Researcher: The target is a DUF4303 domain-containing protein, possibly only one domain of it, and the binder is an 89-residue minibinder.
Target sequence: MLAGRALSAKSHLDTQTGWVIALSEPYSALLRLQLRHEDLSRWLAAPLPSPSRWSDWRCIAGPWRLGNGECLASSSDEALDELLIACQALLARYPDNRAALKAFLASAQAENIQVAAYDRTGTHFVAGSLTYSESLYDLIAFLAVARGAADFLKAGDHGVALVHDYLWAEEGERETVAAIALAGQGESGFLSSTDLDTAAAPFDALVEAMLEAEDDPAFQPRNQLDQL
Starting binder: NRLKDQAVRIVRKLAKKFGIDITIDDDSNVDFSFEGEPSDEIKELADEATDAIVEAIRLAKNEENPDFEKIDYYQNIIILLLLKIARLM

The predicted pose of the binder on its target:
Amino acid sequence: MLAGRALSAKSHLDTQTGWVIALSEPYSALLRLQLRHEDLSRWLAAPLPSPSRWSDWRCIAGPWRLGNGECLASSSDEALDELLIACQALLARYPDNRAALKAFLASAQAENIQVAAYDRTGTHFVAGSLTYSESLYDLIAFLAVARGAADFLKAGDHGVALVHDYLWAEEGERETVAAIALAGQGESGFLSSTDLDTAAAPFDALVEAMLEAEDDPAFQPRNQLDQL
Amino acid sequence: NRLKDQAVRIVRKLAKKFGIDITIDDDSNVDFSFEGEPSDEIKELADEATDAIVEAIRLAKNEENPDFEKIDYYQNIIILLLLKIARLM
């Protein structure tokens, strides 16, 4: 995970980073996969994809400014390529998707708000953090790893990867920054605004499940990545 | 103190997001206000959240060399406690 606050949609103050000290307001991130346990295990053991495999990253919502001052939404192909090369460099430190997810969900403190669990009865995997990151680099890194899981989905399997301003958006500002549908044979794509409303509901359910699981005396470990 | 003011604003923003009525005065006194009589469980969570909020604000007063890792730690605790309170309300 990138340190600091580079390339944050909330970081217009960072143009004066030599004198401005700011507290973070991280986005929440979630991945949900409907798939067989053995396919999940194969994905977790597989090497990471390159973010350059996809060309639709301009669909990430928000006023993102790239290193050359261009806005992401209207960025040149050259500026986008430079962004994706930087994201690839960050991912290069991980030998497989398991290691990447562990790092993405990691916290220095025991009280981080995260889950990574597989439900064998429902045959679904959920991984997420409420306090993921403000950095566009980190958002693309998470979404790229998540999109790579589509290679391991069978026909009829599916998933969703979400980045939300779940914690900090004020009334009328609740903003899904990215919602990506995952389908079999490696297919993935950004959801439309109508589909965004539908895709946001699983995140609210995930948060409720996180809280209920913590209260349960028979609570399974919140992060099962080493066992899967 | 700019960093301390930001910390107070962030806590107020979180509480508002979760529908929790909170006041934080200039001396870092934290008070929760509930519709009706809150349960003992809510009271205990509110006390824990108060302690975490006070500590986060205290850490934010150190503008010279802020311990961002420790501030982030208390921010996560505050988020979790406020979510638990909101669920019980």
């Amino acid at each position: 995970m990138l340190a600091g606050r580079a390339l944050s949609a909330k970081s217009h103050l960072d143009t004066q980073t030599g004198w401005v000290i700011a507290l973070s307001e991280p986005y929440s991130a979630l991945l949900r996969l409907q798939l067989r346990h053995e396919d999940l295990s194969r994905w977790l053991a597989a090497p990471l994809p390159s973010p350059s495999r996809w060309s639709d990253w301009r669909c990430i919502a928000g006023p993102w400014r790239l290193g050359n001052g261009e806005c992401l939404a209207s960025s040149s192909d050259e500026a986008l390529d430079e962004l994706l090369i930087a994201c690839q460099a960050l991912l290069a430190r991980y030998p497989d998707n398991r290691a990447a997810l562990k790092a993405f969900l990691a916290s220095a403190q025991a009280e981080n708000i995260q889950v990574a669990a597989y439900d064998r009865t429902g045959t679904h995997f959920v991984a997420g953090s409420l306090t993921y990151s403000e950095s566009l680099y980190d958002l693309i890194a998470f979404l790229a790893v998540a999109r790579g899981a589509a290679d391991f989905l069978k026909a009829g399997d599916h998933g969703v990867a979400l980045v939300h301003d779940y914690l900090w958006a004020e009334e009328g500002e609740r903003e899904t920054v990215a919602a990506i549908a995952l389908a079999g044979q490696g297919e993935s794509g950004f959801l439309s605004s109508t589909d965004l409303d539908t895709a946001a509901a699983p995140f609210d359910a995930l948060v409720e499940a996180m809280l209920e699981a913590e209260d349960d005396p028979a609570f399974q470990p919140r992060n099962q990545l080493d066992q899967l | 103190n700019r960093l301390k003011d930001q910390a107070v604003r962030i806590v107020r923003k979180l509480a508002k997001k979760f529908g929790i009525d909170i006041t934080i005065d200039d001396d870092s006194n934290v008070d929760f206000s509930f519709e009706g009589e809150p349960s003992d469980e809510i009271k205990e969570l509110a006390d824990e959240a108060t302690d975490a909020i006070v500590e986060a604000i205290r850490l934010a007063k150190n503008e010279e060399n802020p311990d961002f890792e420790k501030i982030d730690y208390y921010q996560n605790i505050i988020i979790l406690l406020l979510l638990k309170i909101a669920r019980l309300m």
Where does the binder sit, and how firm is the evidence?

Modeller: All of it is computed: the structures and the binding outcomes are predictions, with no laboratory measurement behind them. Whether any of these designs really binds is unknown.

The site combines target loops around Val20–Pro26, Ala108–Ile113, Leu130–Thr131 and Asp165–Glu170 with a helical stretch from Val207 to Asp215. It mixes greasy side chains, such as Leu23, Leu167 and Trp168, with acidic ones, such as Glu25, Glu214 and Asp215. The binder covers it with its first and third helices. Binder Leu14 and Ile79 pack against Leu167 and Trp168, while binder Lys13, Lys84 and Arg87 form salt bridges with target acids. This starting design is the first template.

Researcher: Begin with Lys17 on the first helix. Is the K17R mutant an improvement over the template?

Modeller: No, it's predicted to be on par, so the template stays. Lys17 packs on target Leu167 and hydrogen-bonds to the backbone of Ala169. Arg17 keeps the Leu167 packing, shifts its hydrogen bonds to the backbone of Asp165 and Tyr166, and adds a salt bridge with Glu175. Both side chains are positive, which probably explains why the swap is tolerated.

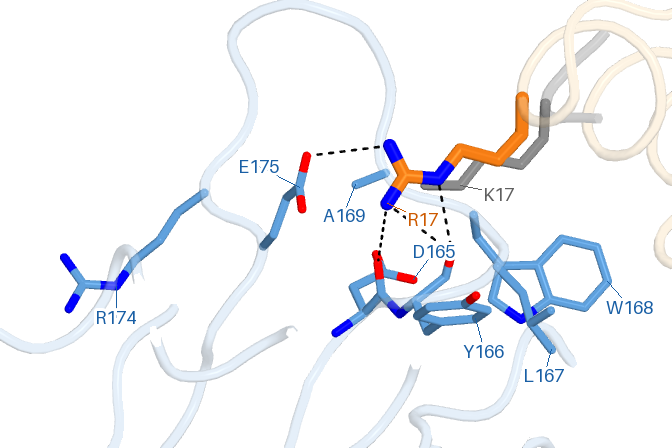
K17R, with the old side chain in gray, the new one in orange and target residues including Leu167, Ala169 and Glu175 in blue. Here and below, any dashes link polar atoms that lie close in one sampled model; the discussion ignores those that don't recur across predictions.

Researcher: Next door is Phe18. What does F18Y do to binding?

Modeller: It is predicted to weaken binding, and the template is unchanged. Phe18 packs on target Leu167. Tyr18 makes only slight contact with Leu167 and Tyr166. The likely reason is that the added hydroxyl suits this greasy contact poorly.

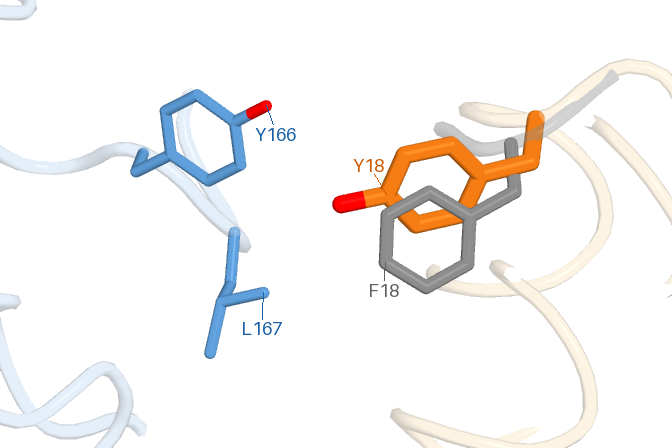
F18Y beside target Tyr166 and Leu167.

Researcher: Now two mutations on the first helix together, I10K and K17I. Is predicted binding lower or higher?

Modeller: Neither; it is essentially the same, and the mutant is not carried forward. Ile10 packs on target Leu23, Glu25 and Trp168. Lys10 keeps all three and adds a hydrogen bond to the backbone of Ser24. Ile17, however, gives up lysine's hydrogen bond to Ala169 and touches Leu167 only lightly. A gain at one position may offset a loss at the other, but the pair can't show that.

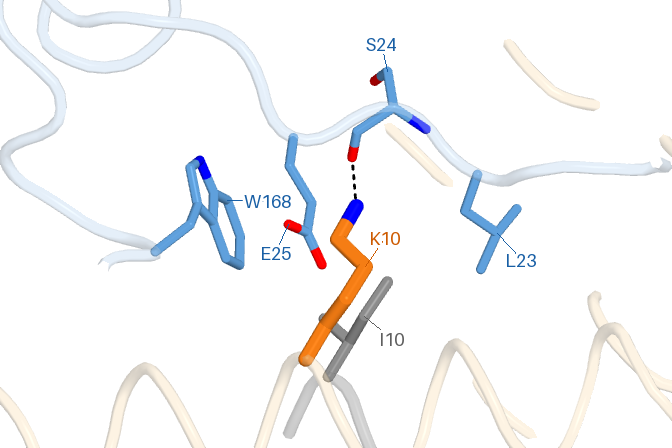
I10K near target Leu23, Ser24, Glu25 and Trp168.

Researcher: Take L14N on the first helix with I71L on the third. Is binding gained or reduced?

Modeller: Neither; the model has it unchanged, and the template stands. Leu14 packs on target Leu167 and Trp168. Asn14 still packs on Trp168 and trades the Leu167 packing for a hydrogen bond to that residue's backbone. Leu71 packs on Leu23 just as Ile71 does, as expected from two greasy side chains of equal size.

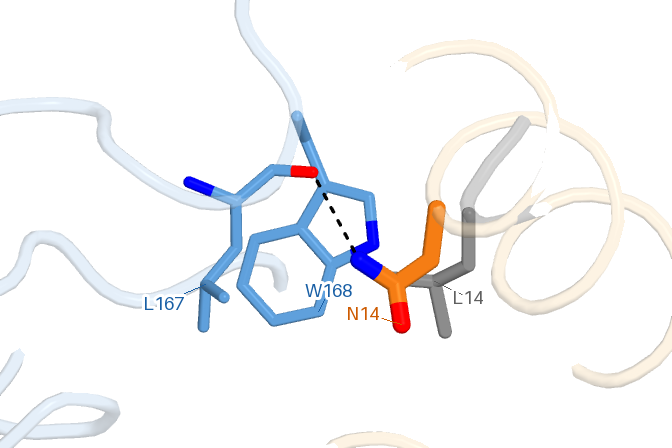
L14N at target Leu167 and Trp168.

Researcher: On the third helix, is there any binding benefit from I77R and L80R together?

Modeller: None. The pair is a predicted liability, so the template remains. Ile77 has no steady target contact, and Leu80 packs on target Ile113. Arg77 reaches Glu111 with a salt bridge, and Arg80 forms salt bridges with Glu111 and Glu214 while still packing on Ile113. On paper that is a richer interface, so the contacts don't explain the loss. Added salt bridges evidently don't guarantee a better prediction.

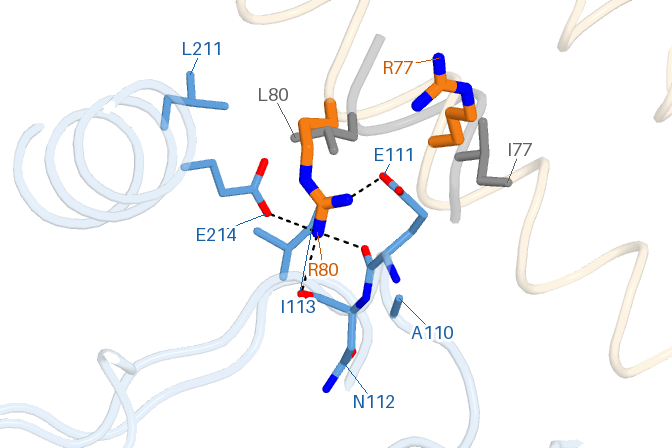
I77R and L80R around target Glu111, Ile113 and Glu214.

Researcher: Back on the first helix, how would you characterise the effect of Q6R?

Modeller: Unfavourable: binding is expected to suffer, and the template keeps Gln6. Gln6 packs on target Ala22 and Leu23 and hydrogen-bonds to the backbone of Leu23. Arg6 retains that hydrogen bond and the Leu23 packing, but swaps Ala22 for Trp19. Nearby, binder Phe68 loses its packing on Ile21 and Leu23. Whether that shift matters is unclear from this mutant alone.

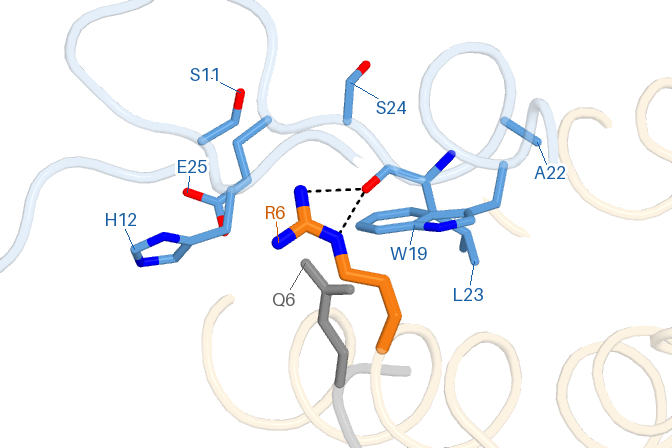
Q6R near target Trp19, Ala22 and Leu23.

Researcher: Positions 14 and 71 again, now as L14E with I71A. Is this mutant an improvement over the template?

Modeller: No, it's a large step backward by prediction, and the template stays. The model no longer places the complex with confidence, so there are no new contacts to read. Leu14 had packed on target Leu167 and Trp168, and Ile71 on Leu23. A negative charge facing a greasy patch is a plausible cause, but Ala71 also removes bulk, and the two can't be separated.

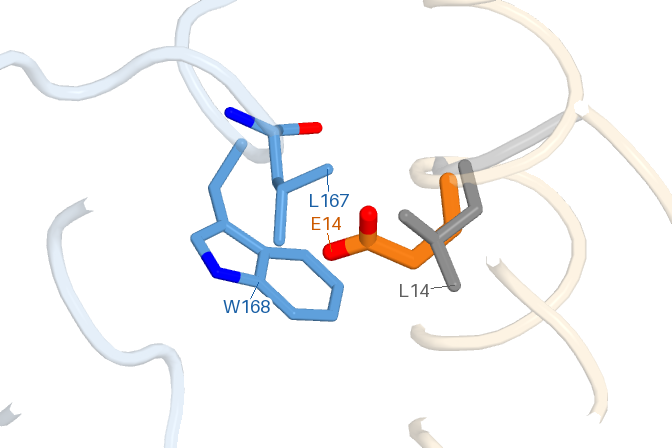
L14E laid onto the earlier design's pose, beside target Leu167 and Trp168.

Researcher: What does F68K, on the third helix, do to binding?

Modeller: Nothing notable; predicted binding holds steady, and the template is kept. Phe68 packs on target Ile21 and Leu23. Lys68 drops both and hydrogen-bonds to Ser24 instead. The new polar contact may make up for the lost packing. It also suggests that Phe68's lost contacts are not enough to explain the Q6R result.

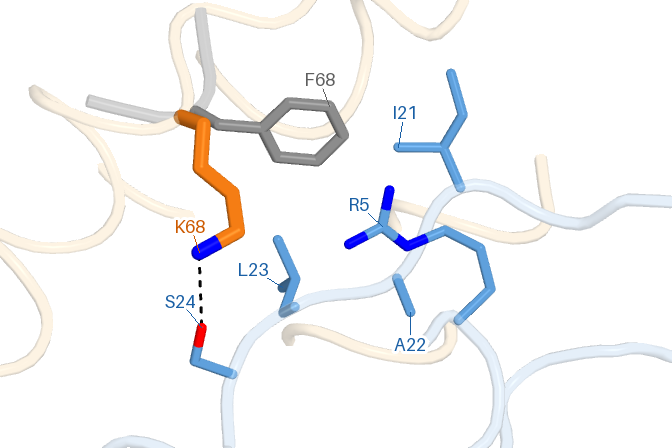
F68K near target Ile21, Leu23 and Ser24.

Researcher: At the start of the first helix, is binding lower or higher after R2I?

Modeller: Neither; it is computed to be essentially the same, so Arg2 stays. Arg2 has only a faint contact with target Val20, and Ile2 packs on Trp19. Since Arg2 contributes little here, there is little to lose.

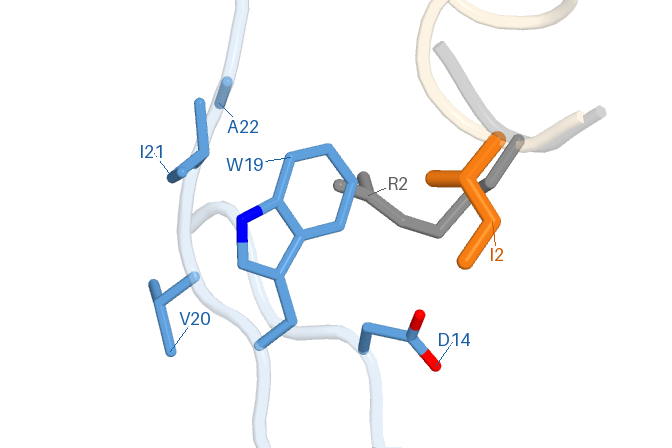
R2I near target Trp19 and Val20.

Researcher: Near the far end of the third helix, is binding gained or reduced with R87I?

Modeller: Reduced, and by a large margin in the predictions; the template keeps Arg87. Arg87 packs on target Leu211 and forms a salt bridge with Asp215. Ile87 keeps the packing but cannot make the salt bridge. The missing positive charge, in a region that also holds Glu208 and Glu212, is the likely reason.

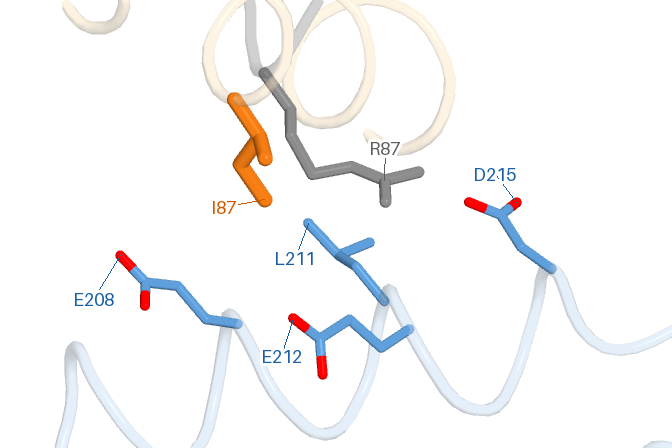
R87I beside target Glu208, Leu211 and Asp215.

Researcher: Also on the third helix, is there any benefit from N76M with L83V?

Modeller: None; the pair is a predicted liability and is not carried forward. Asn76 makes only light contact with target Ser107, Ile113 and Thr131, whereas Met76 packs on Gln109 and Ile113. Val83 still packs on Leu211, as Leu83 does. Elsewhere, binder Lys17 loses its hydrogen bond to Ala169, and Tyr73 its packing on Gln109. The data don't say which mutation is responsible.

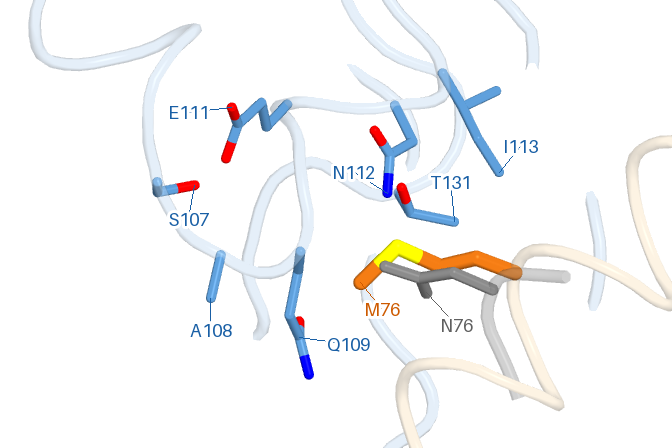
N76M near target Gln109, Ile113 and Thr131.

Researcher: Position 10 again, this time alone. How would you characterise I10Q?

Modeller: Favourable: predicted binding improves, and this mutant becomes the template. Gln10 keeps Ile10's packing on target Leu23, Glu25 and Trp168, and adds hydrogen bonds to Glu25 and to the backbone of Ser24. A polar side chain that still packs probably suits this mixed spot. The gain comes even though binder Lys17 loses its contacts with Leu167 and Ala169.

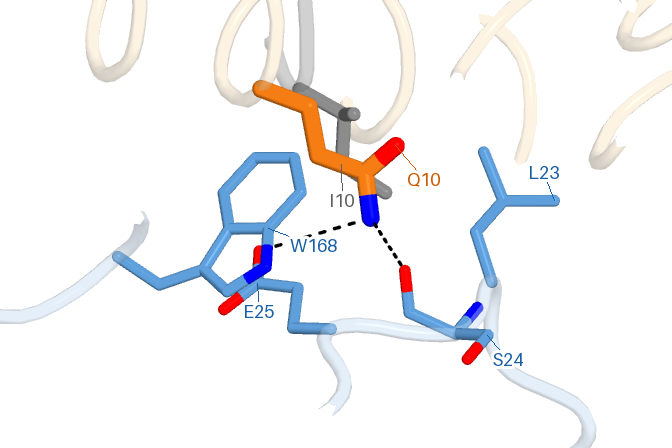
I10Q near target Leu23, Ser24, Glu25 and Trp168.

Researcher: With Gln10 in place, is R2F an improvement over the new template?

Modeller: No, it's on par as modelled, and the template stays. Arg2 now hydrogen-bonds to the backbone of target Ile21. Phe2 gives that up and packs on Val20. One modest contact replaces another, which fits the even result.

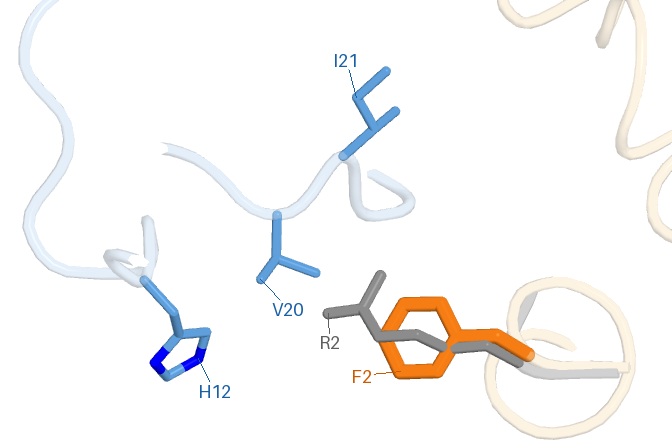
R2F near target Val20 and Ile21.

Researcher: What does Q6W on the first helix, paired with E69Y on the third, do to binding?

Modeller: It is predicted to weaken binding, so the template is unchanged. Trp6 shows the same contacts as Gln6: packing on target Ala22 and Leu23, and a hydrogen bond to the Leu23 backbone. Tyr69 packs on Ala108, where Glu69 only brushed Gln109. Binder Gln75 loses its hydrogen bond to Ser24, but the contacts give no clear cause, and either mutation could be at fault.

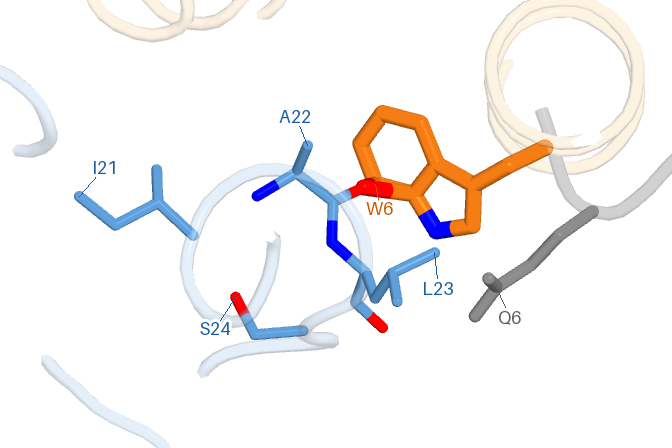
Q6W near target Ile21, Ala22 and Leu23.

Researcher: Try R2K together with Y73H on the third helix. Is binding lower or higher?

Modeller: Neither; the predictions are essentially level, and the template stays. Lys2 loses Arg2's hydrogen bond to Ile21 and has only a loose contact with target Asp14. Tyr73 packs on Gln109 and Glu111, while His73 has no steady contact. Neither set of lost contacts seems critical, at least in this pairing.

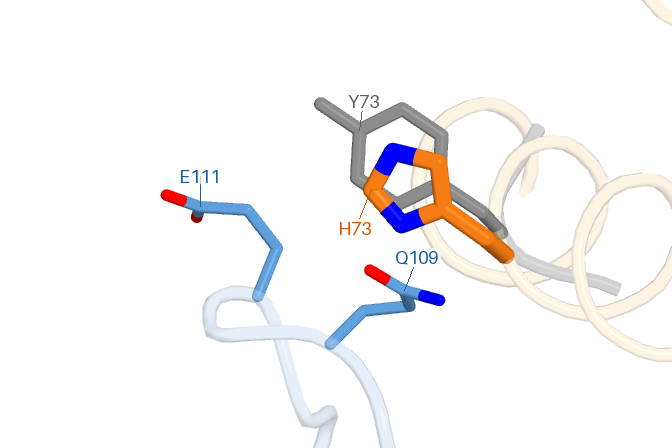
Y73H beside target Gln109 and Glu111.

Researcher: K17R returns, now with N76D. Is binding gained or reduced?

Modeller: Gained, according to the predictions, and this mutant is the new template. Lys17 had only a salt bridge with target Glu175. Arg17 keeps it, packs on Leu167 and hydrogen-bonds to the backbone of Asp165, Tyr166 and Ala169. Asn76 packs on Glu111 and Ile113. Asp76 hydrogen-bonds to Thr131 and to the backbone of Gln109 and Ala110. A small polar side chain plausibly suits that stretch of backbone. K17R alone was level in the earlier template, but that doesn't prove N76D earns all the credit here.

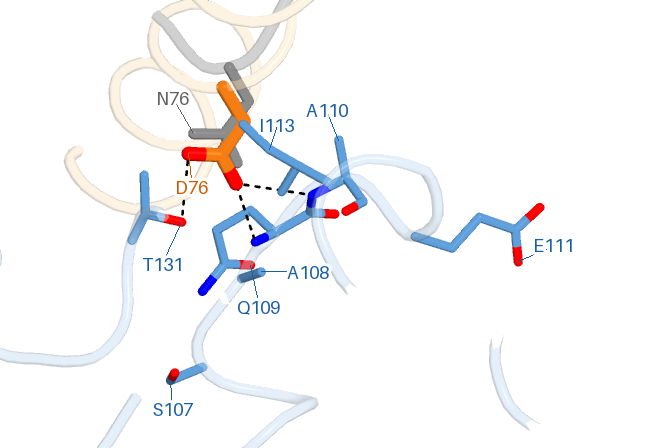
N76D near target Gln109, Ala110, Ile113 and Thr131.

Researcher: From that template, is there any benefit from L3N on the first helix with I79V on the third?

Modeller: None; it's a predicted liability, and the template holds. Leu3 packs on target Leu23, which Asn3 hardly reaches. Ile79 packs on Ile113 and Leu167, and the smaller Val79 keeps only Leu167. Asp76 also loses its backbone hydrogen bonds. Less greasy contact is a reasonable explanation, though the two mutations can't be told apart.

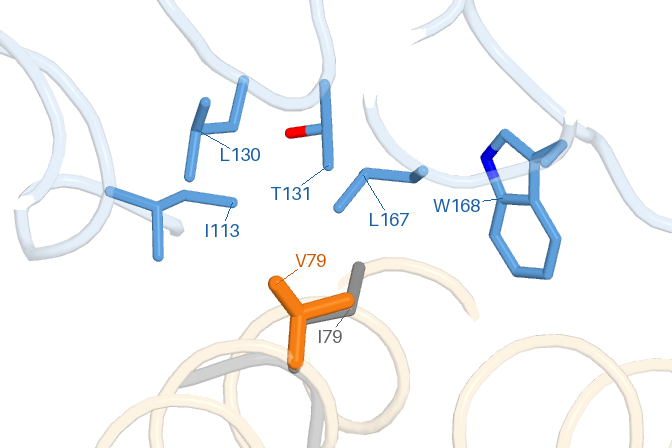
I79V near target Ile113, Leu167 and Trp168.

Researcher: Which design is best overall?

Modeller: The one carrying I10Q, K17R and N76D, predicted to bind far better than the starting design.
Overall best sequence: NRLKDQAVRQVRKLAKRFGIDITIDDDSNVDFSFEGEPSDEIKELADEATDAIVEAIRLAKNEENPDFEKIDYYQDIIILLLLKIARLM

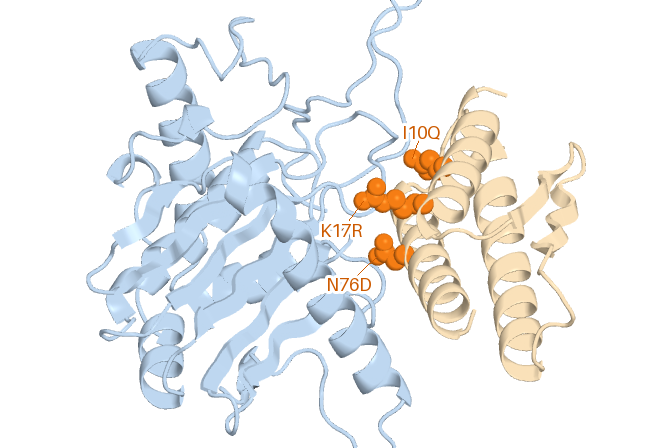
The whole final complex, with the target in pale blue, the binder in pale orange and the side chains changed from the start as orange spheres.

Researcher: So what does this target want from a binder?

Modeller: The predictions favor a greasy core with polar and charged contacts placed around it. Phe18 should stay phenylalanine against Leu167, since even a hydroxyl costs binding. Leu14 faces Leu167 and Trp168; asparagine is tolerated there alongside I71L, but glutamate is best avoided, with the caveat that it was tried only with I71A. Leu3 and Ile79 are probably best left large and greasy, though they were changed only together.

Position 10 wants a side chain that packs and also hydrogen-bonds, and glutamine does both beside Ser24 and Glu25. Position 87 needs arginine's positive charge near Asp215. Arginine at 17 and aspartate at 76 work well as a pair, reaching exposed loop backbone. Gln6 is best kept: arginine does worse, as does tryptophan when paired with E69Y.

Position 2 is forgiving, and Phe68 can become lysine without predicted harm. The wider caution is against counting contacts: I77R with L80R gains salt bridges and still loses predicted binding.